# Fitting a nanobody to a ChsH2 OB-fold domain

A methionine flanked by two glutamates marks the site on this target, the ChsH2 C-terminal OB-fold domain-containing protein from Geobacteraceae. The binder was a nanobody, mutated step by step, with each variant compared against the best so far, the working design. All structures and binding changes came from a computational model, and none was measured.

Target sequence: MSVSSGGGREMERRGTIYTYSVVHSGIGAFQEITPYVLAVVEENMKKRMARVVGYSDKTAITIGMEVTFLTDDERGNPVYTFG

Starting nanobody: QVQLQESGGGLVQAGGSLRLSCAASGSISAGDIMGWYRQAPGKQREFVAISHGGYKLYAGSVKGRFTISRDNAKNTVYLQMNSLEPEDTAVYYCNVRIDGLQYWGQGTQVTVSA

Predicted structure:
Amino acid sequence: MSVSSGGGREMERRGTIYTYSVVHSGIGAFQEITPYVLAVVEENMKKRMARVVGYSDKTAITIGMEVTFLTDDERGNPVYTFG
Amino acid sequence: QVQLQESGGGLVQAGGSLRLSCAASGSISAGDIMGWYRQAPGKQREFVAISHGGYKLYAGSVKGRFTISRDNAKNTVYLQMNSLEPEDTAVYYCNVRIDGLQYWGQGTQVTVSA
Repeated sequence: MSVSSGGGREMERRGTIYTYSVVHSGIGAFQEITPYVLAVVEENMKKRMARVVGYSDKTAITIGMEVTFLTDDERGNPVYTFG
Repeated sequence: QVQLQESGGGLVQAGGSLRLSCAASGSISAGDIMGWYRQAPGKQREFVAISHGGYKLYAGSVKGRFTISRDNAKNTVYLQMNSLEPEDTAVYYCNVRIDGLQYWGQGTQVTVSA
């Protein structure tokens, strides 16, 4: 992957939720990370397991909704956000 | 259409603090995603933090040390960086996401000496 120079405008990456689960119980010491959404997100015809952040009790999740790519985590797994 | 200007970078000793600012020209809504990424020489650009409405997300390597905040009236996002380590040395880029597009600033250099 090439090094990007600063400045500019580009399309943001988006994916769509193929299936999901809302995880309510994590390992007990990590209360801040629950509840959270694990989803299979399709982007560029590839389905990957991803975390979707920004979940709240007002978040309506539907199959096929778009989510916005934020980053890959340190293990290379994608992280998206609602909205 | 949107231009971003980072400021606040510089040279600091390990353990020190810096505050980065990024002012956006153009229309930014409170719900638009604003954030920070960084790139060290020879490495890929990596995520640092985002602010989306009231939600904030941090990379694990900076959580607890860095704080993102924004002033919507000034179209400005900030990154407070405390307890800096040499591994935080990088060019820091502001990022704003609007209507399917993302915009990048020119970057500001942060150098943390041992």

Numbering runs sequentially along each chain and follows no antibody scheme. In the starting model, the nanobody's CDR3 and the framework after it lay along target Gly6 to Glu12, pairing backbone to backbone in places. CDR2 and nearby framework residues met a second patch around target Val53, Leu70 and Thr71.

## 1. Asp32Asn and Leu101Trp

With Asp32Asn in CDR1 and Leu101Trp in CDR3, the model favoured the interaction, and this variant became the working design. Leucine had rested against target Arg9 and Met11; tryptophan covered both and reached Glu10 too, although nanobody Arg97 lost touch with target Leu70. Position 32 made no lasting contact in either form. The broad indole ring was the likelier contributor, but the mutations were not tested separately.

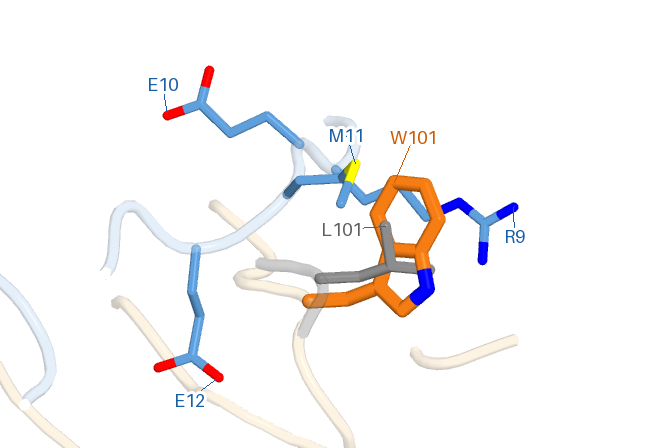
Leu101Trp beside target Arg9, Glu10, Met11 and Glu12, with the old side chain gray, the new one orange and target residues blue. In every panel, a dashed line is a polar contact in that particular model; the discussion ignores those that don't recur across predictions.

## 2. Gln102Arg and Tyr103Leu

The CDR3 pair Gln102Arg and Tyr103Leu was predicted to harm binding and was dropped. Arginine kept the backbone pairing with target Glu10, replaced glutamine's side-chain hydrogen bond to it with a salt bridge, and touched Glu12. Leucine lay against target Arg9, as tyrosine had. These contacts offered no clear reason for the decline.

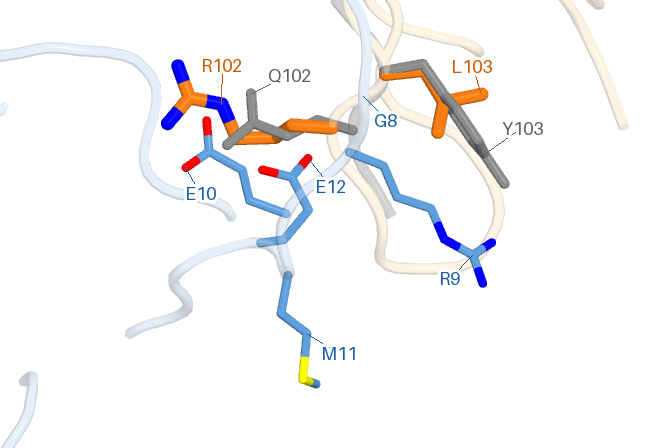
Gln102Arg and Tyr103Leu alongside target Gly8 to Glu12.

## 3. Arg97Lys and Gln102Met

If tested, Arg97Lys with Gln102Met would be expected to trail the working design, so neither was kept. In CDR3, Arg97 had formed a salt bridge with target Glu12 and a hydrogen bond to the Phe69 backbone. Lysine made neither and settled against Thr68, while methionine gave up glutamine's side-chain hydrogen bond to target Glu10. Either loss of polar contact could have mattered.

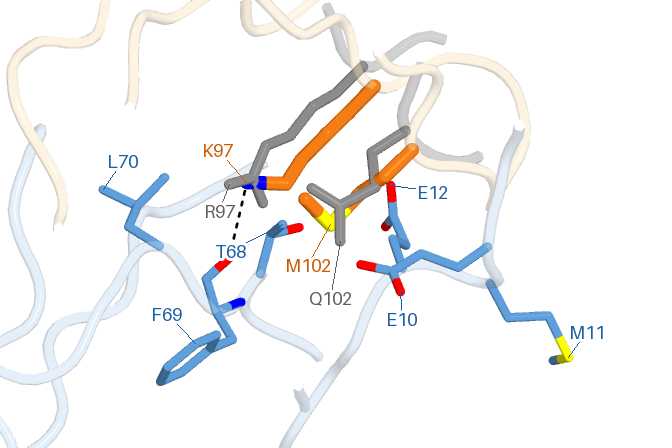
Arg97Lys and Gln102Met with target Glu10, Glu12, Thr68 and Phe69.

## 4. Gly53Pro and Arg97His

Gly53Pro in CDR2 and Arg97His reinforced the modelled interaction, and both entered the working design. Histidine hydrogen-bonded to target Glu12 and sat against it, giving up arginine's salt bridge and its bond to Phe69. Proline, like glycine, had no steady target contact, but nearby Tyr55 gained contact with target Leu70 and a hydrogen bond to Thr81. Nanobody Gln102 stopped packing against Glu10. Proline may have steadied CDR2, though the credit could not be divided.

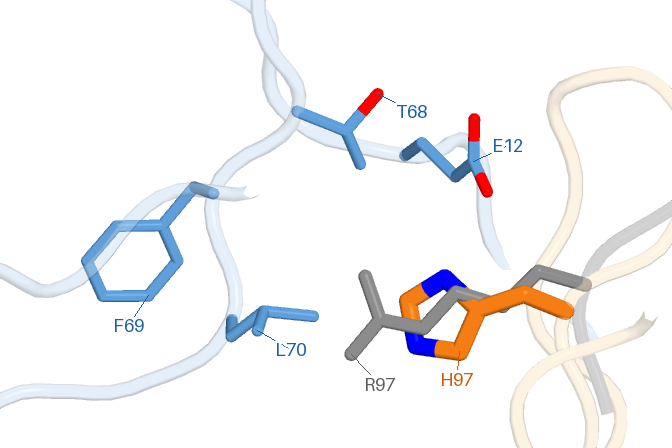
Arg97His among target Glu12, Thr68, Phe69 and Leu70.

## 5. Trp101Glu

Under Trp101Glu, the predicted interaction was disfavoured, and tryptophan stayed. Glutamate formed a salt bridge with target Arg9 but left Glu10 and Met11 uncovered. The pose shifted, and nanobody Tyr103 lost its hydrogen bond to Arg9. A charge pair apparently could not replace a wide nonpolar surface.

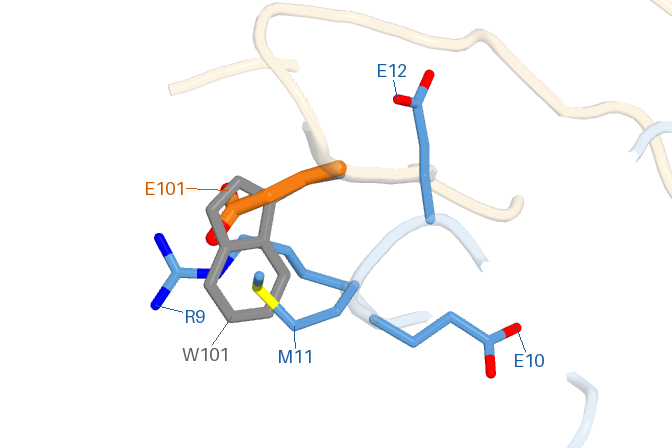
Trp101Glu facing target Arg9 to Glu12.

## 6. Gln102Phe

For computed binding, Gln102Phe was harmful, and it was discarded. Phenylalanine preserved the backbone pairing with target Glu10 and leaned on that residue, while nanobody Trp104 ceased to. The ring may have competed with Trp104 for space. New framework contacts, from Tyr37 to target Thr71 and from Gly60 to target Glu74, did not compensate.

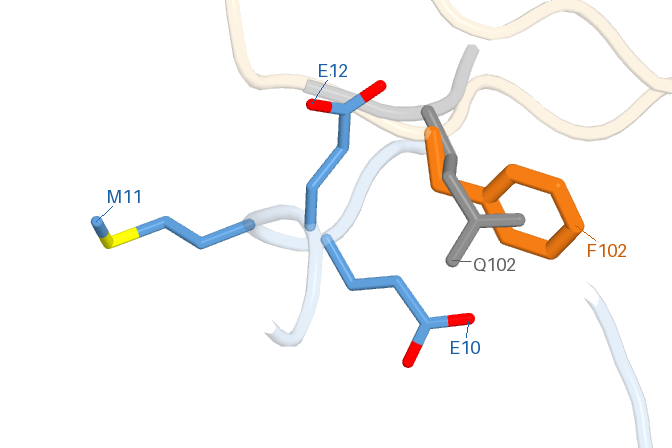
Gln102Phe next to target Glu10, Met11 and Glu12.

## 7. His97Tyr and Gln102His

His97Tyr with Gln102His was predicted to fall far behind the working design, which stood. The old residues had bonded to target Glu12 and Glu10, respectively. The model could not place the variant with confidence, so its contacts could not explain the result or single out either mutation.

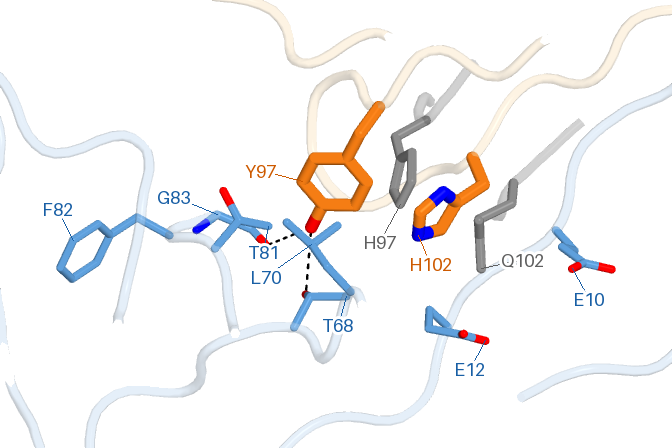
His97Tyr and Gln102His with target residues including Glu10, Glu12, Thr68 and Leu70.

## 8. Gly100Asp and Trp101Phe

Gly100Asp and Trp101Phe, both in CDR3, left the modelled interaction essentially undisturbed and were not adopted. Aspartate kept glycine's backbone bond to target Glu12 and added a salt bridge to Arg14. Phenylalanine still covered target Arg9 and Met11 but missed Glu10. Elsewhere, nanobody Asp99 and Ile33 reached target Arg14 and Thr81, while Tyr103 lost its bond to Arg9. Gains and losses may have cancelled.

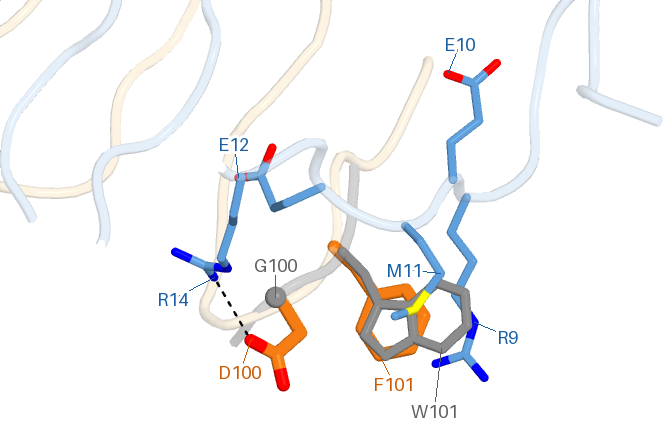
Gly100Asp and Trp101Phe with target Arg9 to Glu12 and Arg14.

## 9. Tyr103Glu

Under Tyr103Glu, predicted binding was about the same, and tyrosine was retained. Glutamate still lay against target Arg9, with a salt bridge in place of tyrosine's hydrogen bond, and nanobody Ile50 picked up target Thr71. Either polar partner seemed to serve Arg9 from this position.

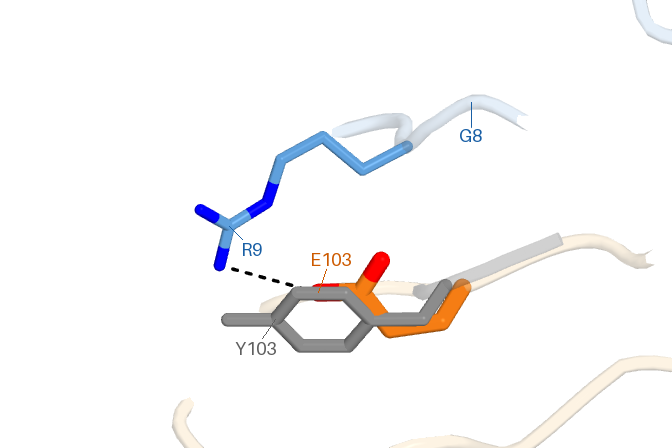
Tyr103Glu near target Gly8 and Arg9.

## 10. Tyr55Arg and Tyr103Trp

Tyr55Arg in CDR2 with Tyr103Trp was detrimental to predicted binding and was set aside. Tyr55 had covered target Val53, Gly54 and Leu70 and hydrogen-bonded to Thr81, whereas arginine only grazed the surface. Tryptophan stayed against target Arg9 without the hydrogen bond. Nanobody Ile33 and His52 found Thr81, but losing an aromatic ring from a largely nonpolar patch plausibly cost more.

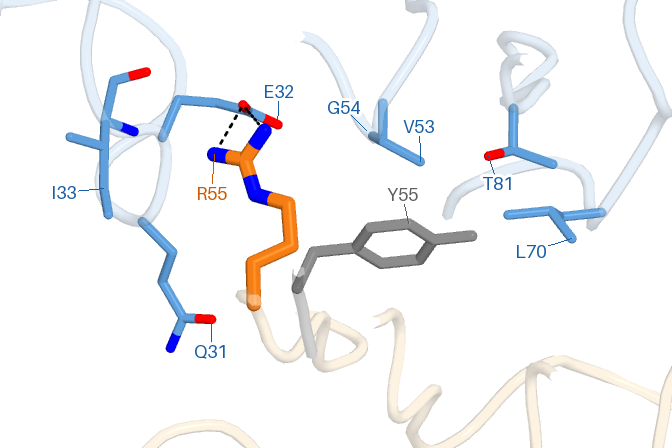
Tyr55Arg with target residues including Glu32, Val53, Gly54, Leu70 and Thr81.

## 11. Trp101Asp

In a test, Trp101Asp should come out far behind the working design, according to the model, and it was rejected. Tryptophan's contacts with target Arg9, Glu10 and Met11 vanished, aspartate held on to nothing, and the nanobody took a different pose. Shorter than glutamate and just as charged, aspartate did not even secure the salt bridge. Nonpolar bulk here appeared to help anchor CDR3.

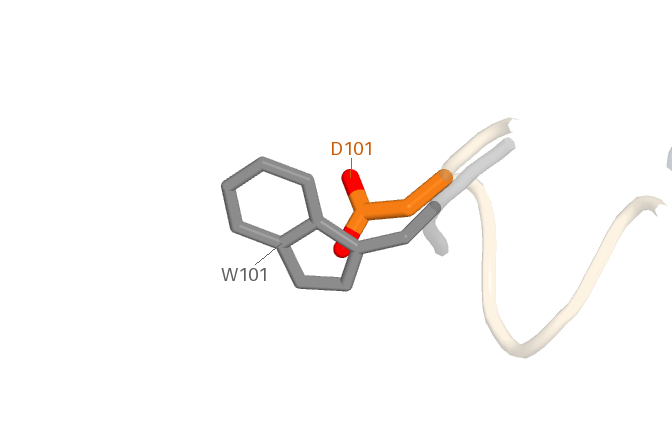
Trp101Asp, with the old binder laid onto the new pose and no target residue close enough to draw.

## 12. Ile33Tyr and Gly100Ala

Ile33Tyr in CDR1 and Gly100Ala undermined the computed interaction, so the working design stood. Alanine kept the backbone bond to target Glu12. Tyrosine left isoleucine's place against target Leu70 and hydrogen-bonded to Thr81 and the Phe82 backbone. Meanwhile, nanobody Ile50 and Tyr55 came off Leu70, and Leu57 came off target Val53. The larger residue at 33 may have pried this patch open.

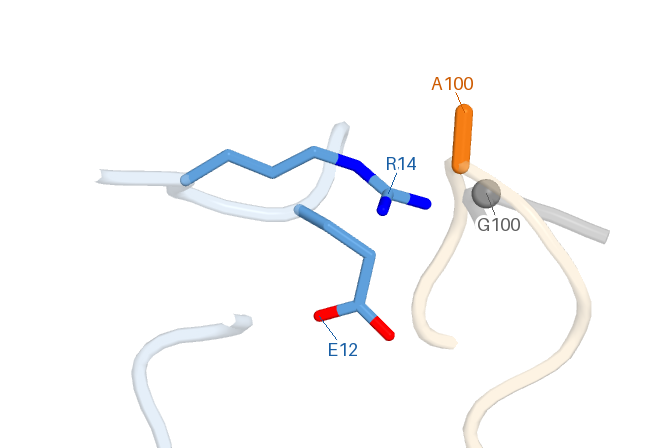
Gly100Ala beside target Glu12 and Arg14.

## 13. Ala30Ser and Ile98Arg

With Ala30Ser in CDR1 and Ile98Arg in CDR3, the predicted interaction was largely unaffected, and neither was carried forward. Neither original residue had a steady target contact. Serine gained none, and arginine merely brushed target Glu12. Small contact changes elsewhere went both ways, consistent with two peripheral positions.

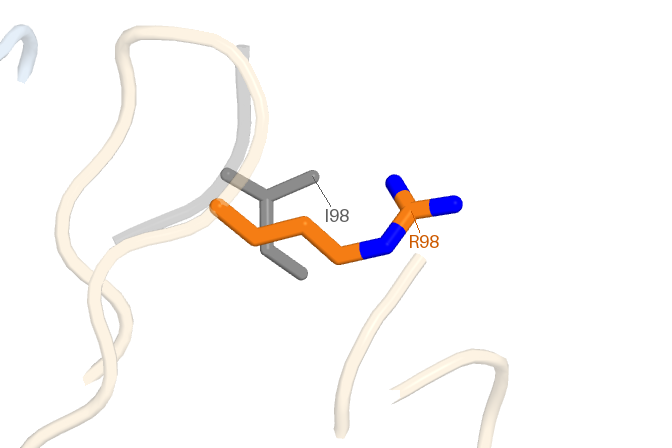
Ile98Arg, with no target residue close enough to draw.

## 14. Gln102Val

For modelled binding, Gln102Val was beneficial, and it joined the working design. By this stage, glutamine's only steady contact was its backbone pairing with target Glu10. Valine kept that and nestled against Glu12, while nanobody Gly60 gained a backbone hydrogen bond to target Glu74. Compact, β-branched valine favours an extended backbone, which probably suited this strand-like pairing.

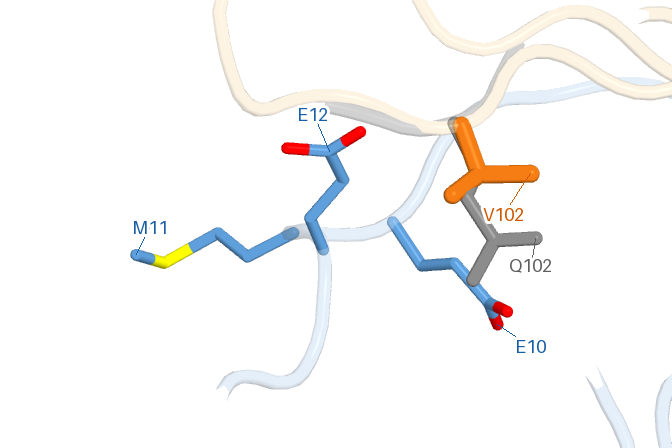
Gln102Val alongside target Glu10, Met11 and Glu12.

## 15. Ile50Arg and Val102Arg

Ile50Arg in CDR2 with Val102Arg would be expected to finish far behind the working design, and both were dropped. Arg102 formed a salt bridge with target Glu12 and bonded to the Phe69 backbone. Arg50 kept isoleucine's contact with target Leu70 but lost Thr71. The pose shifted, with nanobody Ile33 and Tyr55 leaving Leu70 and Tyr55 also leaving Val53. The new polar contacts seemingly could not pay for the disrupted hydrophobic cluster.

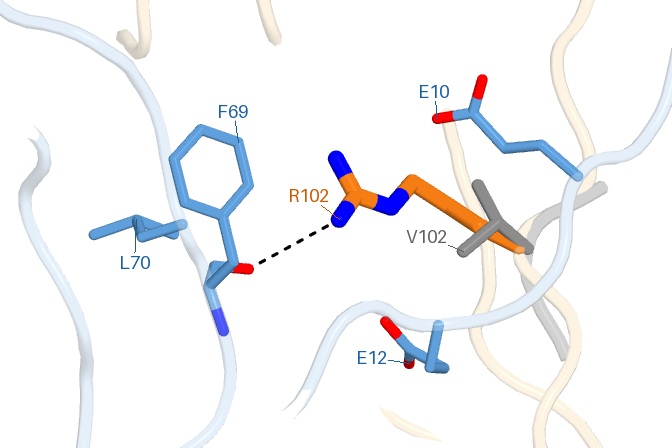
Val102Arg with target Glu10, Glu12, Phe69 and Leu70.

## 16. Gly100Lys and Val102His

Gly100Lys and Val102His severely undermined the predicted interaction and were not kept. Both backbone pairings survived, lysine touched target Met11, and histidine lay against Glu10 as well as Glu12. Farther away, nanobody Ile33, Leu57 and Gly60 lost their contacts with target Leu70, Val53 and Glu74, respectively. Extra bulk in CDR3 may have loosened the other patch, though the size of the decline was hard to explain.

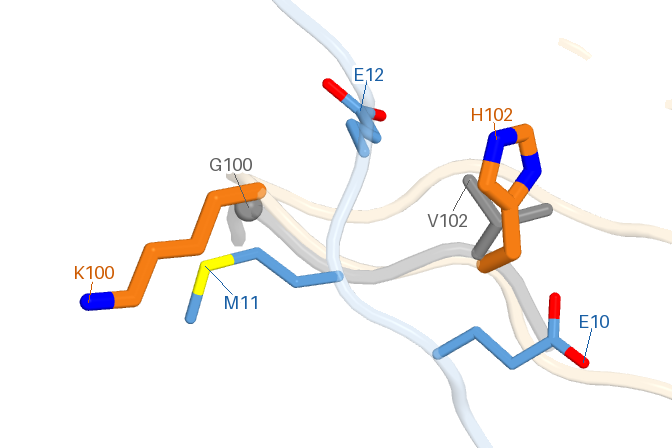
Gly100Lys and Val102His against target Glu10, Met11 and Glu12.

## 17. Ile50Met and His97Arg

Under Ile50Met and His97Arg, the model disfavoured the interaction, leaving the working design unchanged. Arginine regained its salt bridge with target Glu12 and its bond to Phe69, and also touched Leu70. Methionine held Leu70 but not Thr71, and nanobody Ile33 and Tyr55 both slipped off Leu70. Once more, a decline accompanied a loosened cluster, although either mutation could have been responsible.

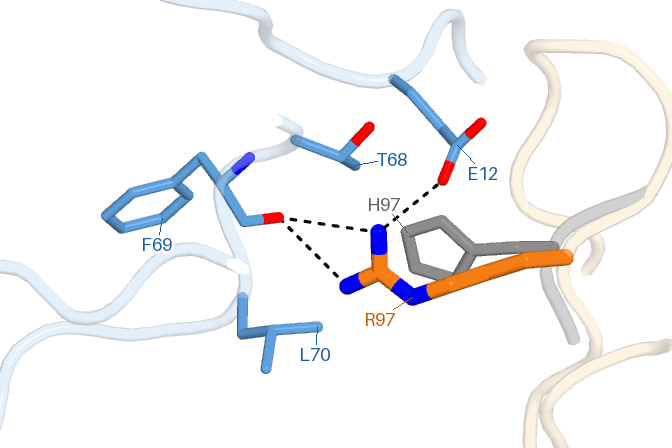
His97Arg among target Glu12, Thr68, Phe69 and Leu70.

## The resulting design and what the target wants

Variant 14 was the best overall, carrying Asp32Asn, Gly53Pro, Arg97His, Leu101Trp and Gln102Val. Its predicted binding was far better than that of the starting nanobody, and its interface was modelled with confidence.

Final nanobody: QVQLQESGGGLVQAGGSLRLSCAASGSISAGNIMGWYRQAPGKQREFVAISHPGYKLYAGSVKGRFTISRDNAKNTVYLQMNSLEPEDTAVYYCNVHIDGWVYWGQGTQVTVSA

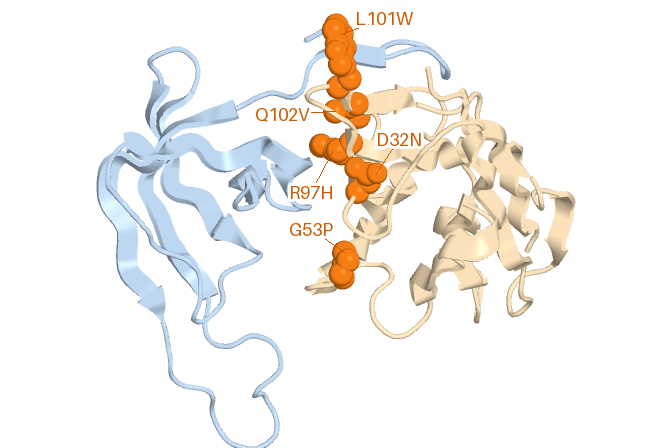
The whole final complex, with the target pale blue, the binder pale orange and side chains that differ from the start as orange spheres.

Along target Gly7 to Glu12, the predictions favour backbone pairing through nanobody positions 100, 102, 104 and 105. They favour a large aromatic at 101 to cover target Arg9 and Met11, and compact valine at 102. Position 103 accepted either tyrosine or glutamate as a polar partner for Arg9. Histidine at 97, bonded to target Glu12, belonged to the best combination, though it was never tested alone.

Around target Val53, Leu70 and Thr71, the predictions favour an intact hydrophobic cluster of nanobody Ile33, Phe47, Ile50, Tyr55 and Leu57, with Tyr37 bonded to the Leu70 backbone and Tyr55 to Thr81.

They argue against acidic residues at 101, bulky replacements at 102 and changes that pull the cluster off Leu70. Despite the site's charged residues, no variant that added a salt bridge improved predicted binding.